Q: What are the two sequences?

A: The target is a DUF2007 domain-containing protein from a termite gut metagenome, possibly just one domain of it: MIEVFSGFSWEAELVKGLLESTGIASMLKTGNLGSILPSSANNVVTVMVSEENYHSAMTVIRSQNVSL

Q: And the binder?

A: A 126-residue nanobody, numbered sequentially along its chain, which starts as: DVQLVESGGGLVQAGGSLRVSCAASGRTSDIYTVGWFRQAPGKEREFVAAIRVLFDSTYYADSVKGRFTISRDSAKNTVYLQMNSLKPEDTAVYYCAAMDDLLYYSLDYEGEYDYWGQGTQVTVSS

A model of the two together, with the target as the first chain:
């Protein structure tokens, strides 16, 4: 499994729903990956996909057209 | 290779309002998170606000909630910080910063941000 998005739980749920609506299975993972960070108050939820689906998942996420 | 340029700083009376801008240029297609930080004289740089552009979600430091609003204009590759009800304590150099990834551990930690502007001075007189 490989990470494709991090965010608040509501954002991660939306990304998971989007991926699954296009036929890409995904999982949510909770917790901080960097335990040494000084400000770890934000709970981050990460969306995970299989490695074979990585590029398809990234294409779907990026097609939401919301880069700066 | 992203460049960030802040503008809109200046002198304002307490209780007043000011909007600062962060214009992004270069390889902006991978920028999904923009944050504002500030540094007052003799203090460490502190987080102010961030916006994540995928859903336009916003996050604020407790000291500015209800007074400051972060927003963006995707047509101009620009992020704004609208500062209302300004206090002398808000006097600082304001920096915009950006992450070049969809992944992060903490929005309010300056070490997560890869690109930084040069800053714009905001001075609030009493």
């Amino acid at each position: 499994m490989i990470e494709v998005f991090s965010g608040f739980s509501w954002e991660a749920e939306l990304v998971k729903g989007l991926l699954e609506s296009t036929g890409i299975a995904s999982m949510l993972k909770t917790g901080n990956l960097g335990s040494i960070l000084p400000s770890s108050a934000n709970n981050v939820v990460t969306v995970m996909v299989s490695e074979e689906n990585y590029h398809s998942a990234m294409t779907v996420i990026r097609s939401q057209n919301v880069s700066l | 290779d992203v460049q960030l340029v802040e503008s809109g700083g200046g002198l304002v009376q307490a209780g007043g309002s000011l909007r600062v801008s962060c214009a992004a240029s270069g390889r902006t297609s991978d920028i999904y998170t923009v944050g504002w930080f500030r540094q007052a004289p003799g203090k460490e740089r502190e987080f102010v606000a961030a916006i994540r552009v995928l859903f336009d979600s916003t996050y604020y430091a407790d000291s500015v909630k209800g007074r400051f609003t972060i927003s963006r204009d995707s047509a101009k590759n620009t992020v704004y910080l609208q500062m209302n009800s300004l206090k002398p304590e808000d006097t600082a150099v304001y920096y915009c910063a950006a992450m070049d990834d969809l992944l992060y551990y903490s929005l309010d930690y300056e070490g997560e941000y890869d690109y930084w502007g040069q800053g714009t001075q905001v001075t609030v007189s009493s």

Q: Where does it sit?

A: It covers the target's strand from Glu3 to Gly7, the loop residue Phe8, helical faces around Trp10 to Val15 and Met58 to Arg62, and the tail ending at Leu68. The binder's CDR1 meets the tail, CDR2 reaches the helix bearing Trp10, and CDR3 lies along the strand. All structures and binding outcomes here are predictions, with no measurements behind them.

Q: The first step mutates the binder's CDR3 with D108S. What happens?

A: Asp108 only grazes the target's Ser39 and Asn42. Predicted binding is unchanged, and the starting design remains the current lead. Serine makes no lasting contact, so the aspartate probably contributes little.

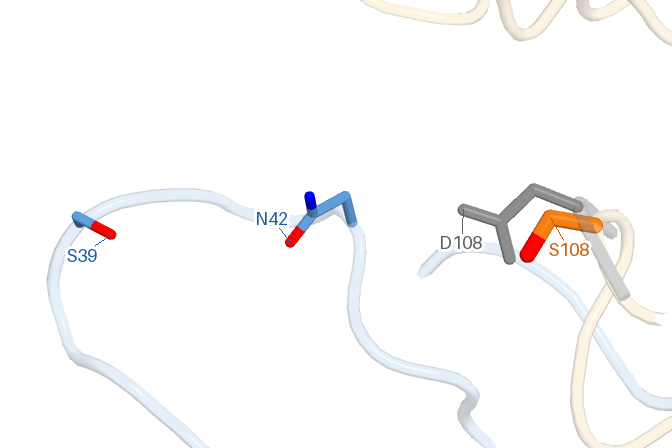
D108S near target Ser39 and Asn42, with the old side chain gray, the new one orange and target residues blue. Each close-up shows one of several predicted models, with close polar atoms joined by dashes; the discussion ignores those that don't recur across predictions.

Q: What about D108F?

A: This replaces the same lightly touching aspartate. It is predicted to boost binding and becomes the current lead. Phe108 has no stable contact itself, but the binder's Arg52 now packs against target Phe5, and its Val53 and Arg72 against target Leu68. The effect may be indirect, through a shift in pose.

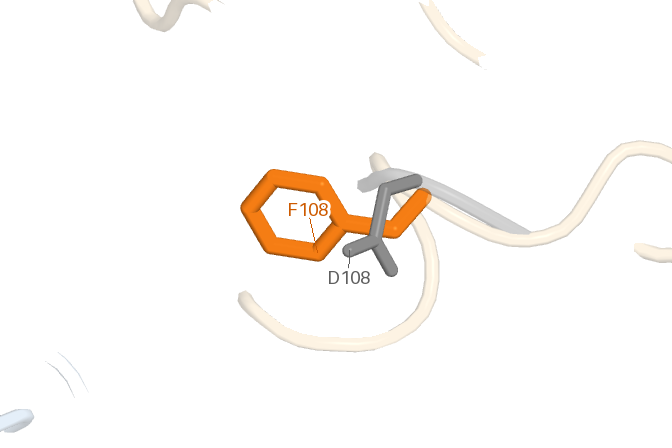
D108F, with the old binder laid onto the new pose and no target residue near enough to draw.

Q: And Y32A with Y105N?

A: In CDR1, Tyr32 rests on the target's Arg62 and Asn65 and hydrogen-bonds to the Arg62 backbone, while Tyr105 in CDR3 has no regular partner. Predicted binding is unchanged, so neither is kept. Ala32 merely brushes Asn65, and Asn105 stays free. New contacts from binder Val53 and Asn77 to the target's tail may offset the loss.

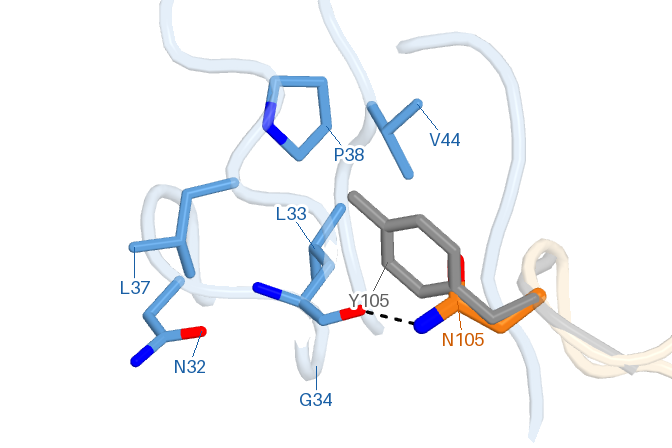
Y105N, shown with target residues including Leu33, Leu37, Pro38 and Val44.

Q: How do L102F, Y105D and Y109R fare together?

A: All are in CDR3. Leu102 touches target Phe5 and pairs backbone to backbone with Ser6; the tyrosines make no steady contact. The variant is superior by the score, and all three carry forward. Phe102 keeps the pairing and extends from Phe5 to the target's Met58, Ile61 and Arg62, while Asp105 and Arg109 stay uninvolved. A ring filling this largely hydrophobic patch is a plausible reason, but the mutations are not separated.

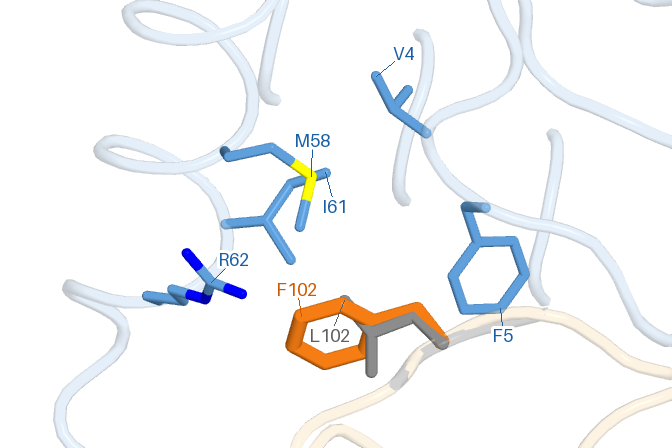
L102F among target Val4, Phe5, Met58, Ile61 and Arg62.

Q: What do F102L, L103G and D105N do?

A: Phe102 covers that patch, Leu103 leans on target Phe5, and Asp105 has no partner. Predicted binding is reduced, and the current lead stands. Leu102 keeps the backbone bond but packs only against Phe5, Gly103 skims the target's Glu3 and Ser6, and Asn105 stays free. Thinner hydrophobic cover around Phe5 probably costs something, and glycine may loosen the loop.

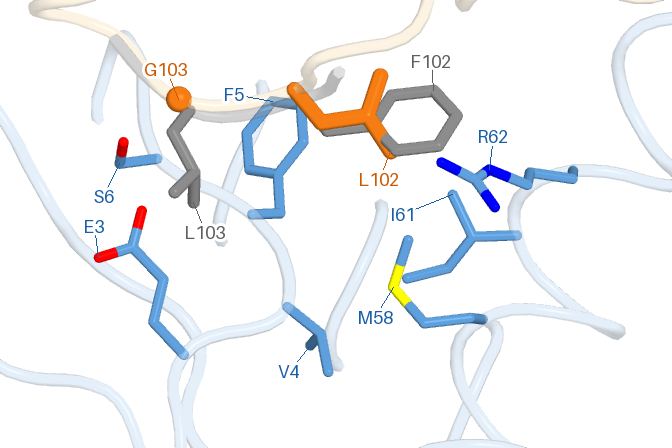
F102L and L103G beside target Glu3 to Ser6, Met58, Ile61 and Arg62.

Q: And F102L and D105N combined with M99G?

A: Met99, in CDR3, lacks a steady contact like Asp105, and Phe102 again starts on its patch. Predicted binding is unchanged, so the current lead stays. Here Leu102 reaches the target's Phe5, Met58 and Ile61, while Gly99 and Asn105 touch nothing consistently. Leucine seems workable with Leu103 present, though Gly99 could be compensating.

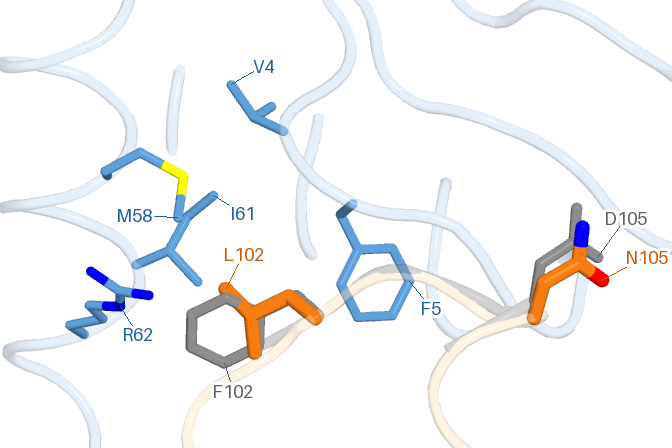
F102L and D105N, with target Val4, Phe5, Met58, Ile61 and Arg62.

Q: What does R52F do in CDR2?

A: Arg52 lies against target Phe5, hydrogen-bonds to the Ser6 backbone and forms a salt bridge with Glu11. The mutation is predicted to diminish binding and is dropped. Phe52 retains only the Phe5 packing, and binder Phe102 loses touch with target Met58 and Arg62. A ring can stand in for arginine's hydrocarbon stem, but apparently not for its charged, hydrogen-bonding tip.

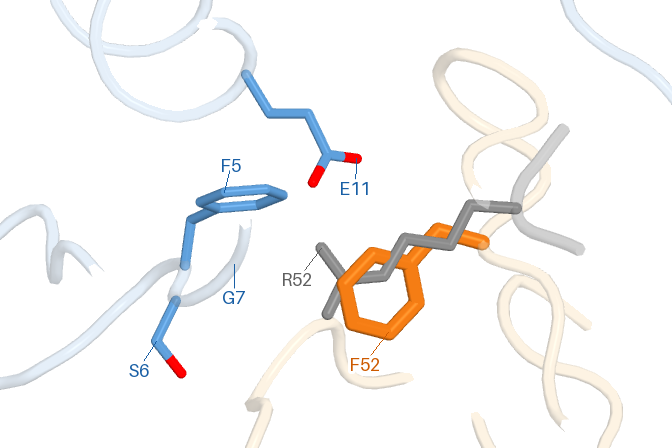
R52F beside target Phe5, Ser6, Gly7 and Glu11.

Q: What about D105N alone?

A: Asp105 has no stable partner on the target. Predicted binding is unchanged, and aspartate stays. Asn105 just grazes target Leu33. The charge seems unimportant here, which points to positions 102 and 103 as the source of the earlier loss with F102L, L103G and D105N.

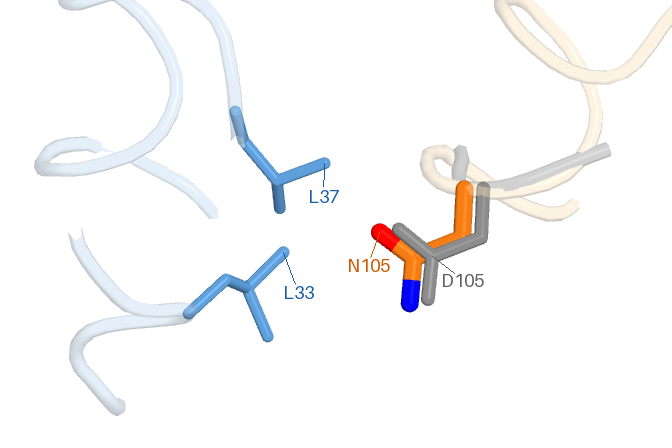
D105N near target Leu33 and Leu37.

Q: And M99G with S106A?

A: Neither CDR3 residue holds a contact with the target. Predicted binding is improved, and both join the current lead. Gly99 and Ala106 make no steady contact either, and binder Asp100 even loses a salt bridge to target Arg62. The contacts do not explain the gain, and neither mutation can be credited alone.

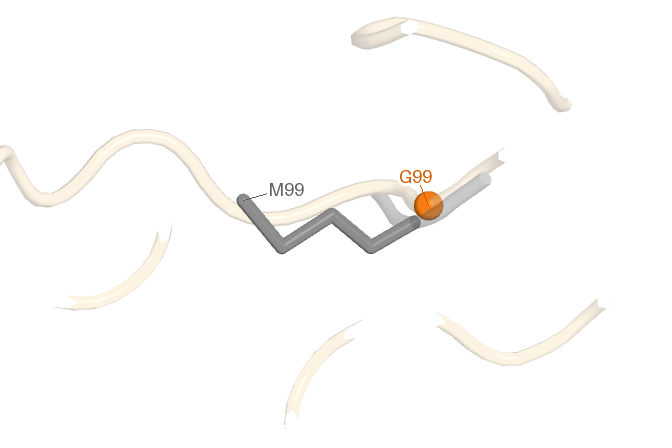
M99G, with no target residue near enough to draw.

Q: How does F102Y fare?

A: Phe102 sits against the target's Phe5, Met58, Ile61 and Arg62. The variant is inferior by the score and is set aside. Tyr102 keeps the backbone pairing and touches Val4, Phe5 and Met58, but no longer Ile61 or Arg62. Binder Tyr32 also loses its hydrogen bond to Arg62. The added hydroxyl probably fits this greasy patch poorly and displaces the ring.

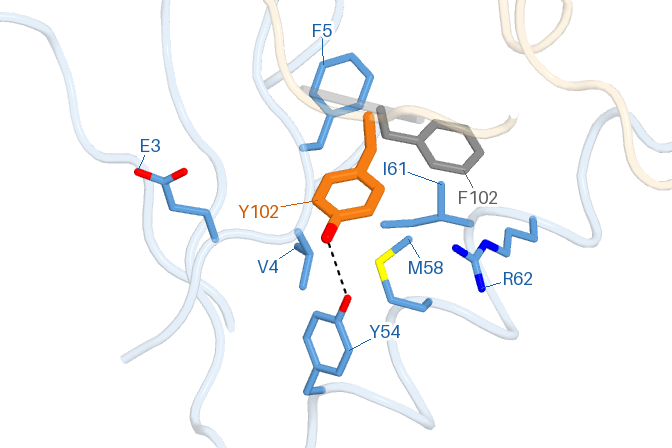
F102Y with target residues including Val4, Phe5, Met58, Ile61 and Arg62.

Q: What happens with Y104S?

A: Tyr104 in CDR3 hydrogen-bonds through its backbone to target Ser6 and packs against Ser6, Gly7, Ala41 and Val44. Predicted binding is reduced, so tyrosine stays. Ser104 keeps the backbone bonds and adds a side-chain bond to Ser6, but the packing disappears. A small polar group evidently cannot replace the ring's broad surface.

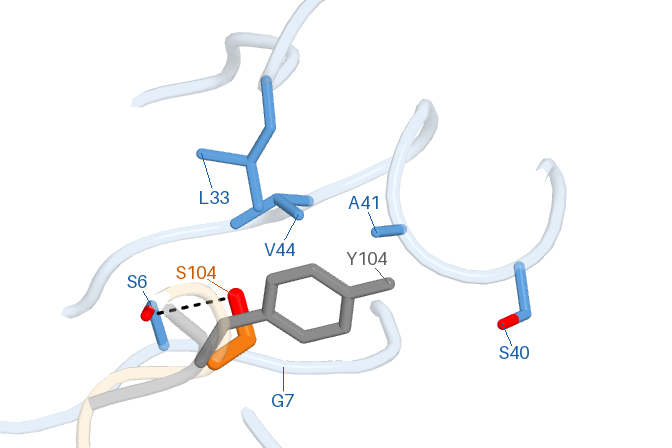
Y104S with target Ser6, Gly7, Leu33, Ser40, Ala41 and Val44.

Q: And Y104L?

A: It replaces the same ring lying over the target's strand. This is predicted to diminish binding, and the current lead holds. Leu104 touches the same target residues plus Leu33, yet loses the backbone-to-backbone bond with Ser6. Hydrophobicity alone seems insufficient; a flat ring may suit the surface over Gly7 better than a branched chain.

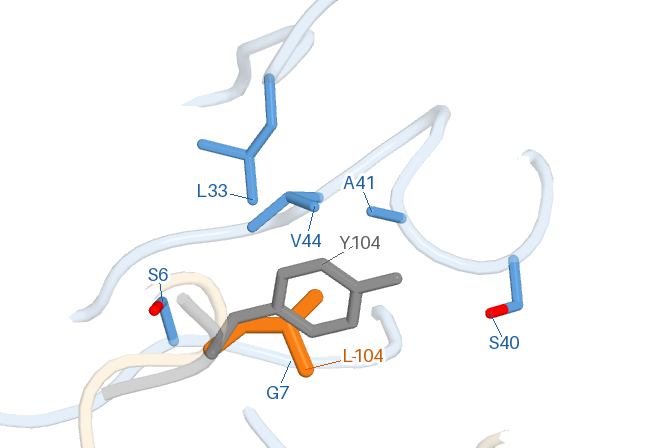
Y104L with target Ser6, Gly7, Leu33, Ser40, Ala41 and Val44.

Q: What does Y59T do?

A: Tyr59 in CDR2 packs against target Phe8 and hydrogen-bonds to Glu11. Predicted binding is improved, and this becomes the current lead. Thr59 hardly reaches Phe8, but the binder's Ser57 and Tyr104 now both pack against it. The smaller side chain may leave room for Phe8 to settle between them.

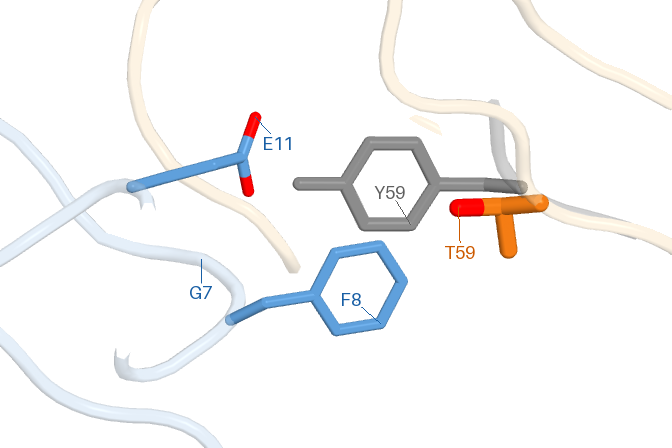
Y59T near target Gly7, Phe8 and Glu11.

Q: And Y104H with E110A?

A: Tyr104 now covers the target's Ser6, Gly7, Phe8 and Val44, while Glu110 in CDR3 has no regular contact. The pair is inferior by the score and is not kept. His104 preserves the backbone bonds and most of the packing but misses Phe8, and Ala110 stays free. The smaller, more polar ring is the likelier cause, though E110A may contribute.

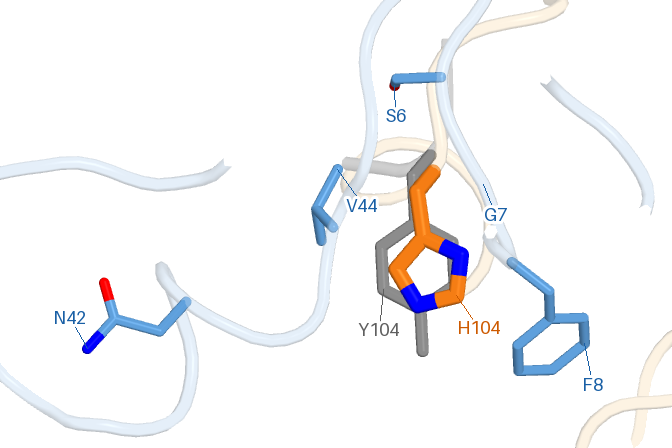
Y104H with target Ser6, Gly7, Phe8, Asn42 and Val44.

Q: What about F55D?

A: Phe55 in CDR2 nestles against Trp10, Glu11, Leu14 and Val15 on the target's helix. Predicted binding is sharply reduced, so phenylalanine stays. Asp55 touches only Glu11, bringing two negative charges together. Lost hydrophobic burial and repulsion probably compound each other.

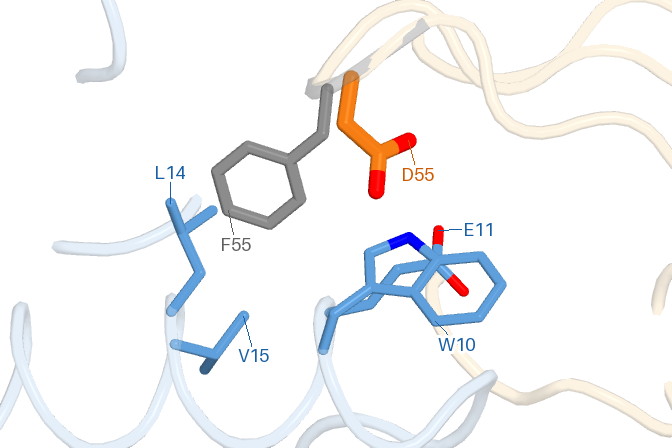
F55D against target Trp10, Glu11, Leu14 and Val15.

Q: How does R52G fare?

A: Arg52 still links the target's Phe5, Ser6 and Glu11. The mutation is predicted to diminish binding and is discarded. Gly52 makes no lasting contact, although binder Phe55 now reaches target Phe5. As with phenylalanine at 52, the missing salt bridge and hydrogen bond are the likely cost.

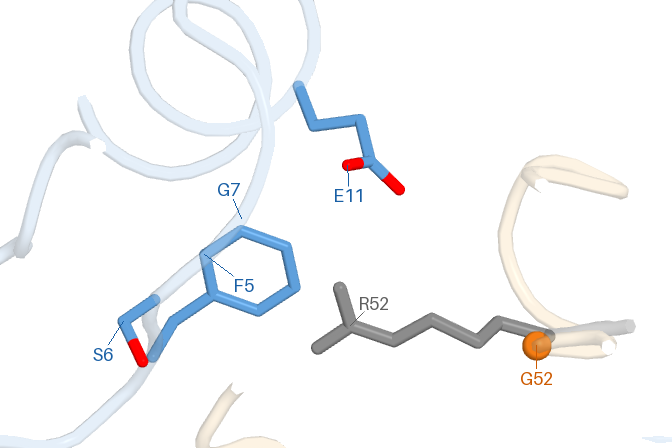
R52G beside target Phe5, Ser6, Gly7 and Glu11.

Q: And L54P with S57A?

A: In CDR2, Leu54 packs against target Phe5 and Gln64, while Ser57 touches Phe8, Trp10 and Glu11 and hydrogen-bonds to Glu11. The variant is far inferior by the score, and the current lead remains. Pro54 loses the leucine's contacts, and Ala57 keeps the packing without the bond. Proline may also strain the loop, but the two effects cannot be separated.

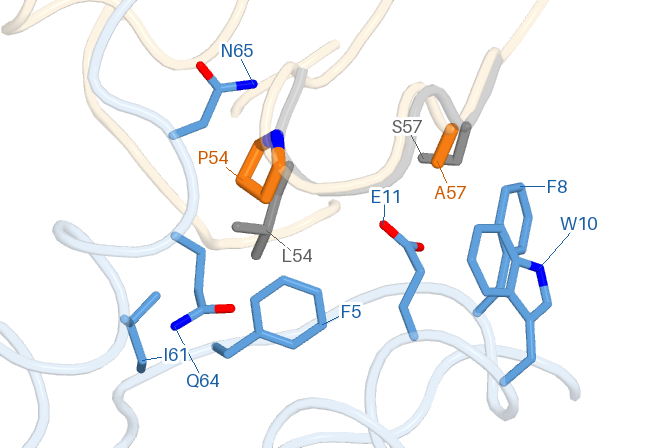
S57A and L54P with target residues including Phe5, Phe8, Trp10, Glu11 and Gln64.

Q: What do R52S and T59Y do together?

A: Arg52 holds the target's Phe5, Ser6 and Glu11, and Thr59 grazes Phe8. Predicted binding is greatly reduced, so neither is kept. Ser52 has no steady partner. Tyr59 regains Phe8 and Glu11, but binder Tyr104 loses Phe8, and binder Ser57 stops packing on Trp10 and Glu11. Both probably contribute, since removing Arg52 and having tyrosine at 59 are each unfavorable in other steps.

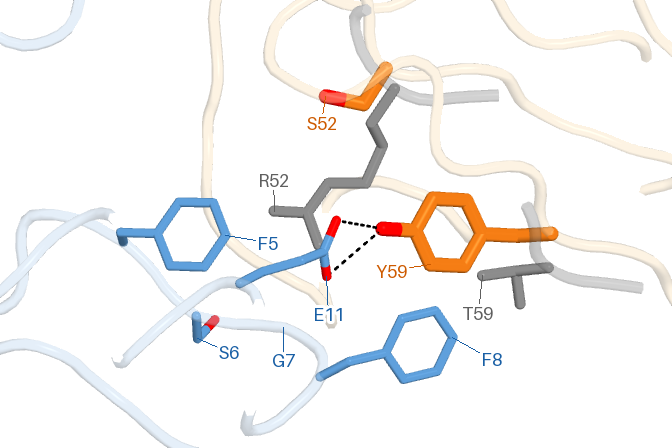
R52S and T59Y with target Phe5 to Phe8 and Glu11.

Q: And T59F with D100W?

A: Thr59 brushes target Phe8, and Asp100 in CDR3 brushes target Arg62. The pair is predicted to diminish binding substantially and is dropped. Phe59 packs against Phe8, again parting it from binder Tyr104, and Trp100 finds no stable contact. This fits the idea that a ring at 59 gets in the way, though tryptophan could also disturb CDR3.

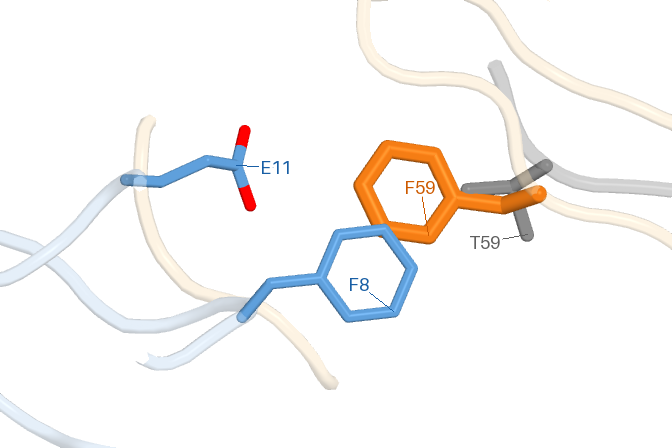
T59F near target Phe8 and Glu11.

Q: Which design is best overall?

A: It carries Y59T, M99G, L102F, Y105D, S106A, D108F and Y109R. It is far superior to the start by the score, and its interface is predicted with confidence: DVQLVESGGGLVQAGGSLRVSCAASGRTSDIYTVGWFRQAPGKEREFVAAIRVLFDSTTYADSVKGRFTISRDSAKNTVYLQMNSLKPEDTAVYYCAAGDDFLYDALFREGEYDYWGQGTQVTVSS

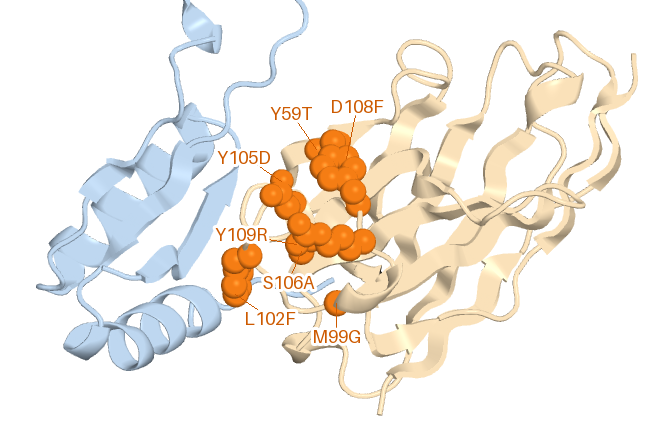
The whole final complex, with the target pale blue, the binder pale orange and side chains that differ from the start as orange spheres.

Q: What does this target want from a binder?

A: The predictions favor hydrophobic cover around target Phe5, supplied by the binder's Leu54, Phe102 and Leu103, with the backbone at 102 and 104 bonded to target Ser6. They favor arginine at binder position 52 for target Ser6 and Glu11, phenylalanine at 55 for the Trp10 helix, and tyrosine at 104 over target Gly7 and Phe8. A small threonine at 59 appears to help that packing, while binder Ser57 bonds to target Glu11. Phe108 is also favored, seemingly indirectly.

They disfavor removing the binder's Arg52, placing an acid at 55 beside target Glu11, adding a hydroxyl to the ring at 102, shrinking 104 or putting a ring at 59. Proline at 54, glycine at 103 and tryptophan at 100 are suspect too, although each appears only alongside other mutations.